Mutations in a nanobody designed against ribosomal RNA large subunit methyltransferase H

A lysine on a helix of the target, contacted by both CDR1 and CDR2 of the starting nanobody, was the most distinctive residue of the site. The target was ribosomal RNA large subunit methyltransferase H from Eubacteriales. Every structure and binding outcome described here was predicted computationally, and none was measured.

Target sequence: MVKIKIVCVGKLKEDFYLKAQAEYVKMLGRFCDITVEELPDEPLSNVRGEKAELAVKEAEGKRILSKCEGFVIACDVAAKQLSSEEFAQKTDALMTDGNSTLCFVIGGSLGLSQEVLSRADMRLSVSKMTLPHRLFRIVLLEQVFRAFKIINHETYHK

Starting nanobody sequence: EVQLVESGGGLVQAGESLRLSCAASGSLSRILVMGWYRQPPGKQREGVAAITSDGSTDYAESVKGRFAISKANAKNTVYLQMNSLRPEDTAVYYCKVLLERRGYWGQGTQVTVSS

Predicted complex (target, then binder):
Amino acid sequence: MVKIKIVCVGKLKEDFYLKAQAEYVKMLGRFCDITVEELPDEPLSNVRGEKAELAVKEAEGKRILSKCEGFVIACDVAAKQLSSEEFAQKTDALMTDGNSTLCFVIGGSLGLSQEVLSRADMRLSVSKMTLPHRLFRIVLLEQVFRAFKIINHETYHK
Amino acid sequence: EVQLVESGGGLVQAGESLRLSCAASGSLSRILVMGWYRQPPGKQREGVAAITSDGSTDYAESVKGRFAISKANAKNTVYLQMNSLRPEDTAVYYCKVLLERRGYWGQGTQVTVSS
Repeated sequence: MVKIKIVCVGKLKEDFYLKAQAEYVKMLGRFCDITVEELPDEPLSNVRGEKAELAVKEAEGKRILSKCEGFVIACDVAAKQLSSEEFAQKTDALMTDGNSTLCFVIGGSLGLSQEVLSRADMRLSVSKMTLPHRLFRIVLLEQVFRAFKIINHETYHK
Repeated sequence: EVQLVESGGGLVQAGESLRLSCAASGSLSRILVMGWYRQPPGKQREGVAAITSDGSTDYAESVKGRFAISKANAKNTVYLQMNSLRPEDTAVYYCKVLLERRGYWGQGTQVTVSS
């Protein structure tokens, strides 16, 4: 059973996000060993200017790197986008190639550090539109679930 | 640290019932999902049933209508009622608890269904 690890910056605070995450984690349990690793974010209240923002990204990035394992997929708006079918095909190929862990990384509000992007084995853009990172986690879980439904030929994706 | 203690496995004849239980203890944070997995002889581990903290359930197609997952929140315990057991239900059954930050696995309990 493949391990799917979601490494993400920030905690879900709203009850509806927590319930949505729990629902997807429950449904994914048939297909994989899914885990969500939440990491502390840096406070942004006094962050001003490009230098200070870079320092936040680098601090968050080092926490992310300490939790990366296996095949690392960085979620990056500037990366190549895949259709649901292409993402399913890629996920299946990665598992068939012997990757026992697929590790998705999601940055905080300022995005991913260059160090995290350099570590990643693959970069993925879900959307060119900007999403809050907490909502993006839910969107990613849906896309991973959809990929497994496609791979296993179960009715869901149309 | 979190510990999971599974019980209720054993040897039964086809058509009979068993009830598995799994009690979680230790440094428990918010539990998101509790569930049961099984590993049949010579096969990969597979998901059987799962329940969220608010009671939403999910089942593998092969066990729907025969198995029922439930929980006792006050005891941090998840149960699997297994009815109308079949020889193909023979497996090591594992409890899994997903907390906010990571999941924990039990050591497993053997269920053997003879024809």

Residues were numbered sequentially along each chain, without an antibody numbering scheme. Initially, binder V33, A50, T52, S56 and D58 surrounded that lysine, target K26. Binder L98 lay against target V25, while binder K96 and W105 met target D33 on a strand.

(1) A50->G, in CDR2, was expected to leave the complex with the target about as stable as in the starting design. The alanine rested against target K26, whereas glycine hardly reached it. The methyl group therefore seemed to contribute little, and A50 was retained.

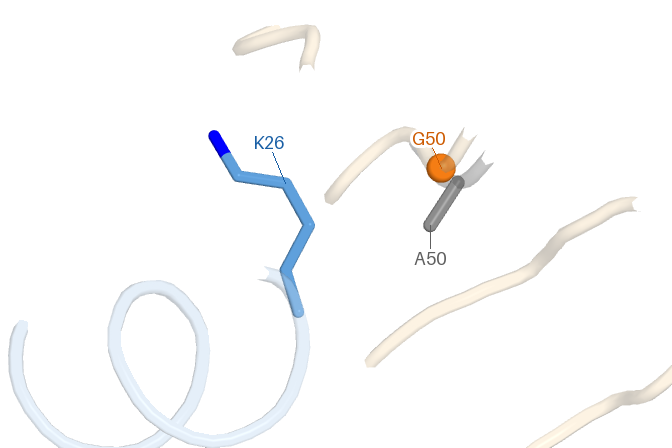
A50->G beside target K26, with the old side chain in gray, the new one in orange and the target in blue. Throughout, dashed lines are the polar contacts of just the one model drawn; the text counts only contacts that most of the models share.

(2) In simulations, the binder carrying R30->F in CDR1 bound far less favorably than the starting design. The arginine had only grazed target L18, yet with phenylalanine no reliable binding arrangement emerged. So marginal a contact did not explain the large loss.

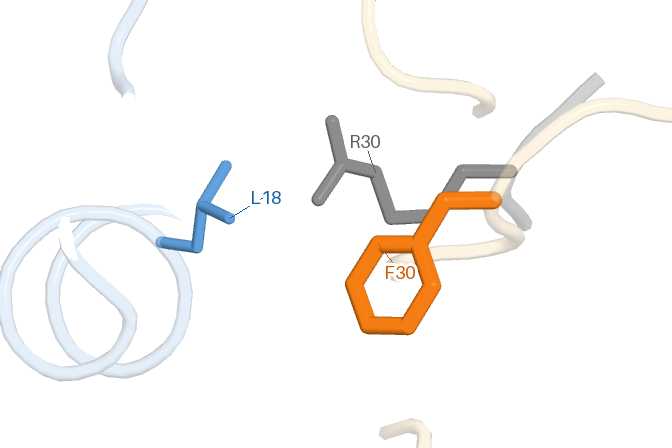
Binder R30->F, shown with target L18.

(3) Checked in silico, K96->S in CDR3 looked like a large downgrade. The lysine had formed a salt bridge with target D33, and the serine variant could not be placed on the target with confidence. Serine is short and uncharged, so loss of that pairing was a likely cause.

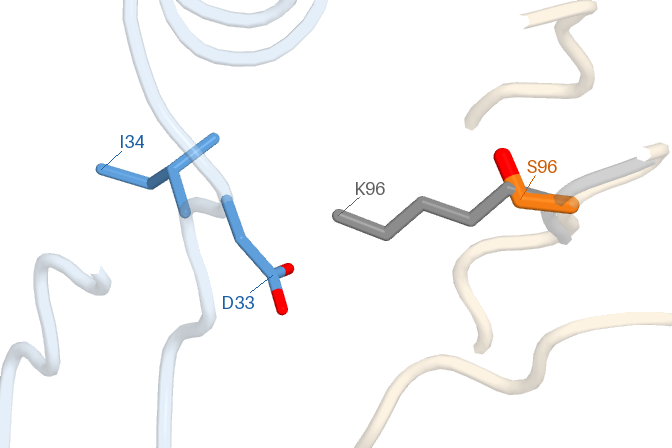
K96->S with target D33 and I34, the variant overlaid on the earlier design's pose.

(4) D58->H, in CDR2, was predicted to underperform the starting design by a wide margin. The aspartate had lain against target K26 and formed a salt bridge with target R30; with histidine, the binder's position was uncertain. Histidine offers the arginine no negative charge, which probably mattered.

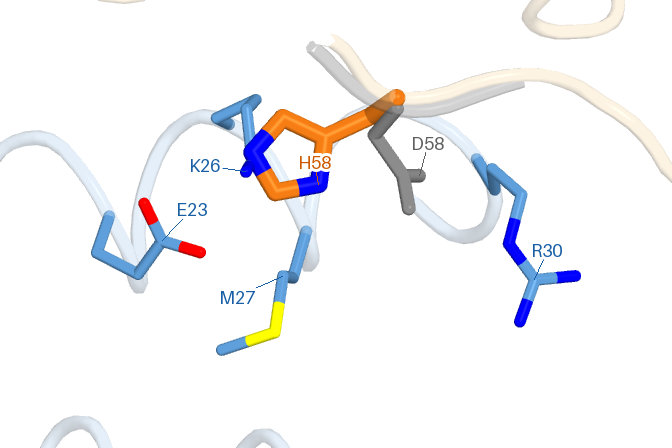
D58->H overlaid on the earlier design's pose, with target E23, K26, M27 and R30.

(5) L98->N, in CDR3, was expected to strengthen the complex greatly. Asparagine kept the contact that leucine had made with target V25. Elsewhere, binder K96 gained a hydrogen bond to target T35, and binder E100 came to rest against target L18. The smaller, polar side chain may have let the loop settle more closely against both helix and strand. This became the best design so far, and N98 was carried forward.

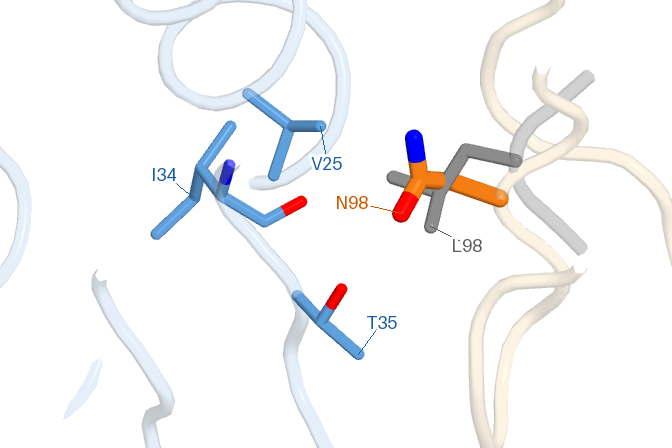
L98->N with target V25, I34 and T35.

(6) In simulations, the T52->G variant bound far less favorably than the best design so far. This CDR2 threonine had fitted against target A22, E23 and K26, but glycine only brushed K26. The contact of binder L32 with target L18 and the hydrogen bond from binder S56 to target E23 also disappeared. The threonine appeared to help seat both CDR1 and CDR2 on the helix.

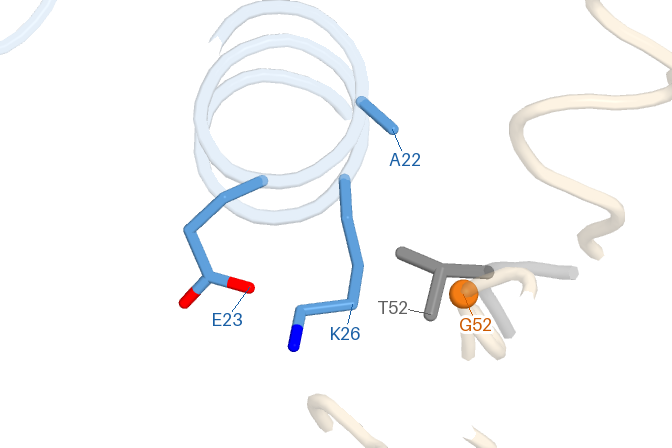
T52->G with target A22, E23 and K26.

(7) Checked in silico, D58->T looked like a large step backward. Threonine still lay against target K26 but lacked the aspartate's salt bridge to target R30. Together with the histidine result, this suggested that the position needed a negative charge and that packing alone was insufficient.

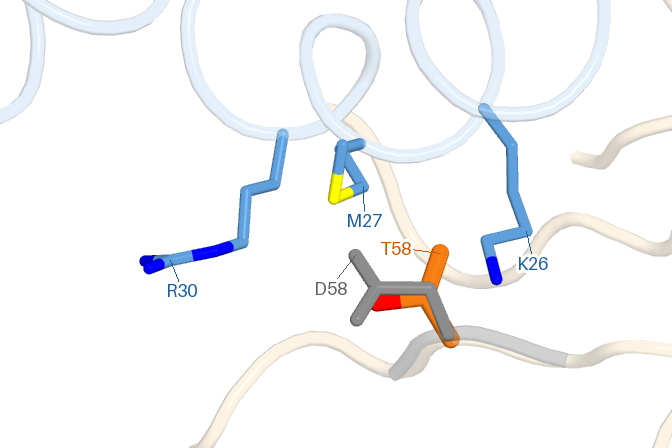
D58->T with target K26, M27 and R30.

(8) G103->S, in CDR3, was predicted to outperform the best design so far. Glycine had scarcely met target T35, whereas serine formed a hydrogen bond to it, and binder K96 gave up its own bond to that threonine. A small hydroxyl side chain was apparently the better partner for this part of the strand. S103 was carried forward with N98.

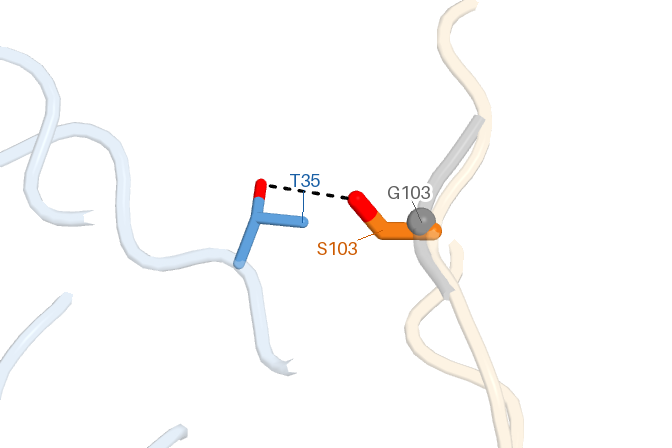
G103->S beside target T35.

(9) L32->F, in CDR1, was expected to weaken the complex. Leucine had contacted target L18, while the larger ring lay farther along the helix, on A22 and V25. Binder N98 gained a hydrogen bond to the backbone of target I34, but the salt bridge from binder R30 to target D15 was lost, as was the packing of binder E100 and R101 against target L18 and E38, respectively. Binder E100 also approached the similarly charged target E38. The added bulk seemed to disturb both CDR1 and CDR3.

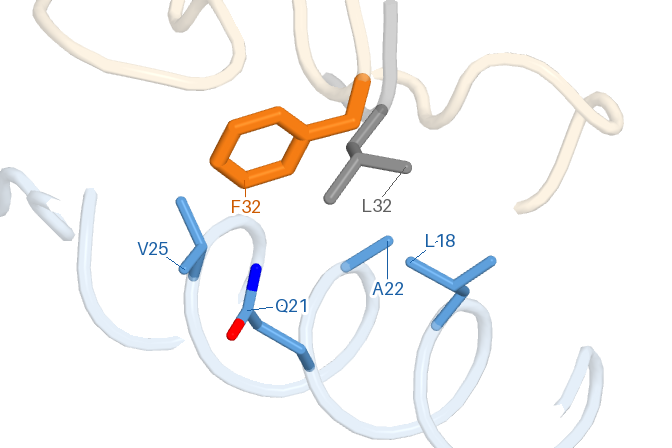
L32->F with target L18, Q21, A22 and V25.

(10) In simulations, the S103->N variant bound far less favorably than the best design so far. Asparagine preserved the hydrogen bond to target T35 and added one to the backbone of target I34, and binder Y37 gained one to the backbone of target G29. However, binder K96 lost its bond to the I34 backbone, binder E100 left target L18, and binder R101 lost its main-chain hydrogen bond with target E38. The longer amide may have competed with K96 and shifted CDR3 along the strand, at a cost that the new bonds did not repay.

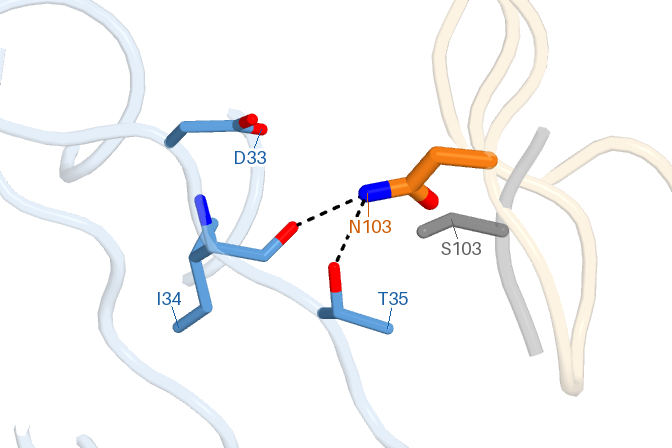
S103->N with target D33, I34 and T35.

(11) Checked in silico, L99->D in CDR3 looked like an upgrade. Neither residue made a persistent contact with the target, and the only other change was that binder R101 ceased to pack against target E38. The contacts thus did not explain the gain, although an effect on loop conformation was possible. D99 was carried forward with N98 and S103.

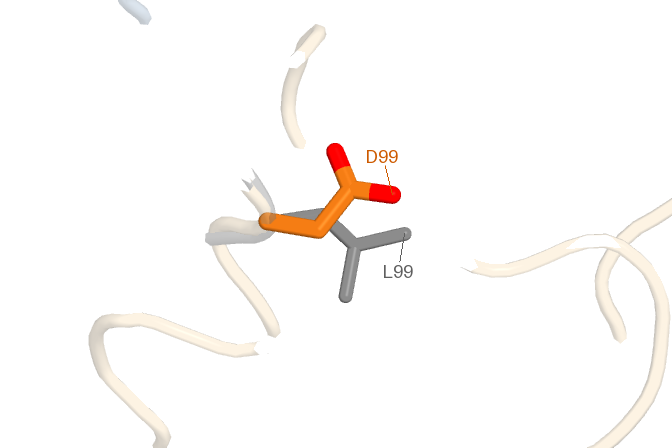
L99->D, with no target residue near enough to be drawn.

(12) V33->L, in CDR1, was predicted to fall far short of the best design so far. Valine had touched target A22, V25 and K26, and leucine kept only the last two. Binder T52 lost its contacts with target A22 and E23, and binder Y37 left target M1. New contacts joined binder Q44, R45 and R101 to target M1, D33 and E38, respectively, the R45 contact being a salt bridge. Such widespread changes suggested that one extra carbon was enough to tilt the nanobody on the helix.

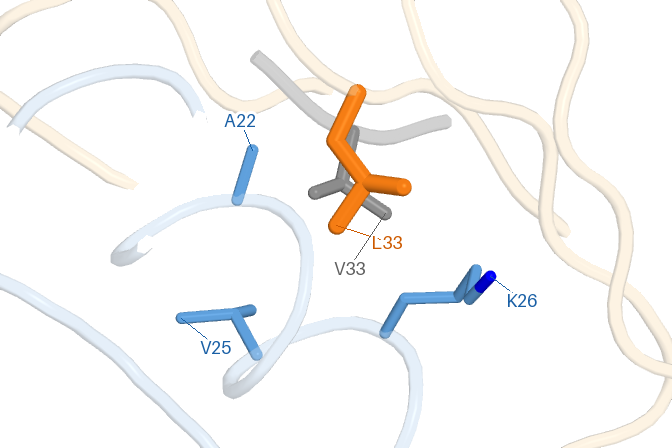
V33->L with target A22, V25 and K26.

(13) R101->E, in CDR3, was expected to leave the strength of the complex essentially unchanged. Both residues formed the same hydrogen bond from their backbone to that of target E38. A main-chain interaction can survive a change of side chain, which probably explained why charge reversal was tolerated. R101 was retained.

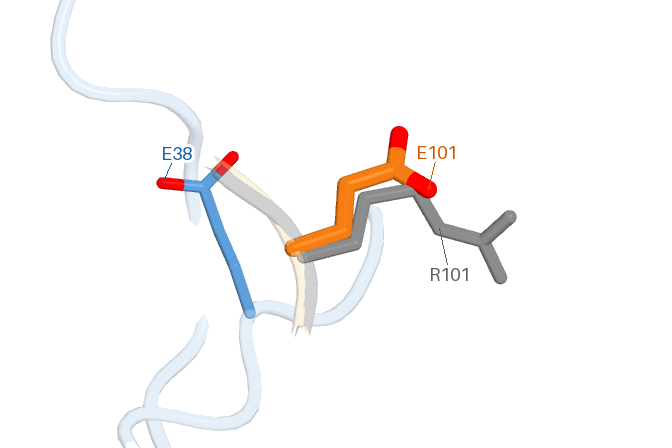
R101->E beside target E38.

(14) In simulations, the T52->L variant bound much less favorably than the best design so far. Threonine had nestled among target A22, E23 and K26, whereas leucine yielded no dependable model of the complex. Given the glycine result, the space seemed to suit a compact side chain, with glycine too small and leucine too large.

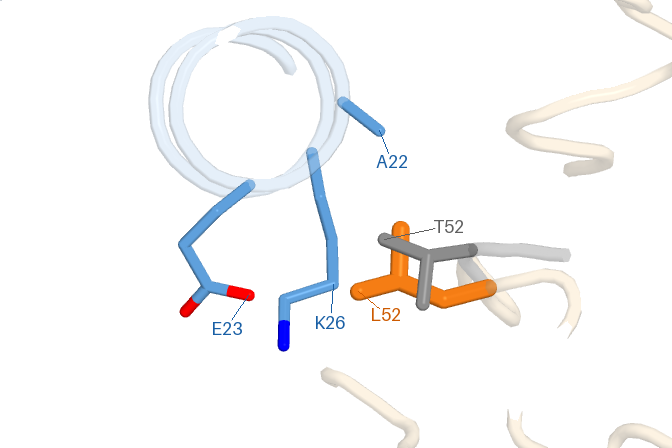
T52->L with target A22, E23 and K26.

(15) Checked in silico, K96->Q looked like a severe downgrade. Lysine had made a salt bridge with target D33 and a hydrogen bond to the backbone of target I34; glutamine merely skimmed I34. Binder R45 paired with target D33 instead, but binder E100 lost its salt bridge to target K11 and binder T52 drew away from target E23. Relief of the like-charge approach between binder D54 and target E23 did not make up the difference. Since both neutral replacements fared poorly, a positive charge at position 96 appeared important.

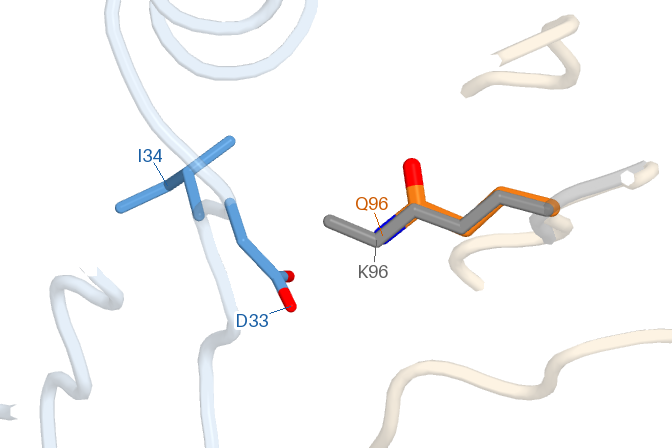
K96->Q with target D33 and I34.

The best design overall carried L98->N/L99->D/G103->S, all in CDR3. It was predicted to bind far more favorably than the starting nanobody, and its interface was modelled with confidence.

Final nanobody sequence: EVQLVESGGGLVQAGESLRLSCAASGSLSRILVMGWYRQPPGKQREGVAAITSDGSTDYAESVKGRFAISKANAKNTVYLQMNSLRPEDTAVYYCKVNDERRSYWGQGTQVTVSS

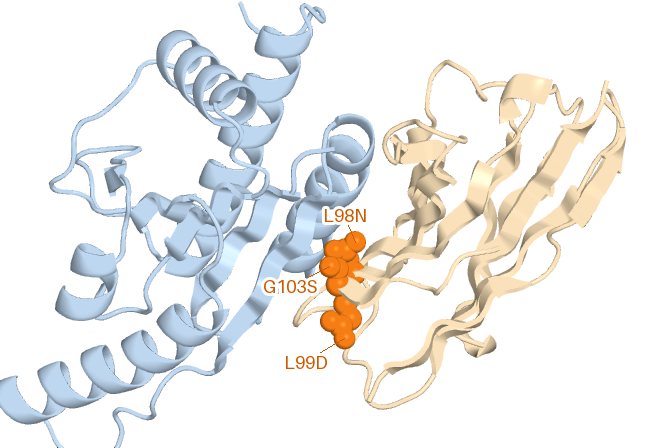
The final complex, with the target in pale blue, the binder in pale orange and the side chains from L98->N/L99->D/G103->S as orange spheres.

Taken together, the predictions favored a binder that fitted closely against the target's helix and hydrogen-bonded along the neighboring strand. Around target A22, E23, V25 and K26, they favored the compact, beta-branched V33 and T52 of the binder, with leucine preferred to phenylalanine at binder position 32, beside target L18. Two charge pairs appeared to anchor the interface: binder D58 with target R30, and binder K96 with target D33. In CDR3, the predictions favored small polar side chains, namely asparagine at 98 against target V25, serine at 103 against target T35 and, for reasons that remained unclear, aspartate at 99. Binder positions 50 and 101 each tolerated the one mutation tried.

The predictions argued against removing the charge at binder position 58 or 96, adding bulk at 32, 33 or 52, reducing 52 to glycine, enlarging 103 from serine to asparagine, or replacing binder R30 with phenylalanine. New contacts were no benefit when they came with a broader disruption of the fit along the helix and strand.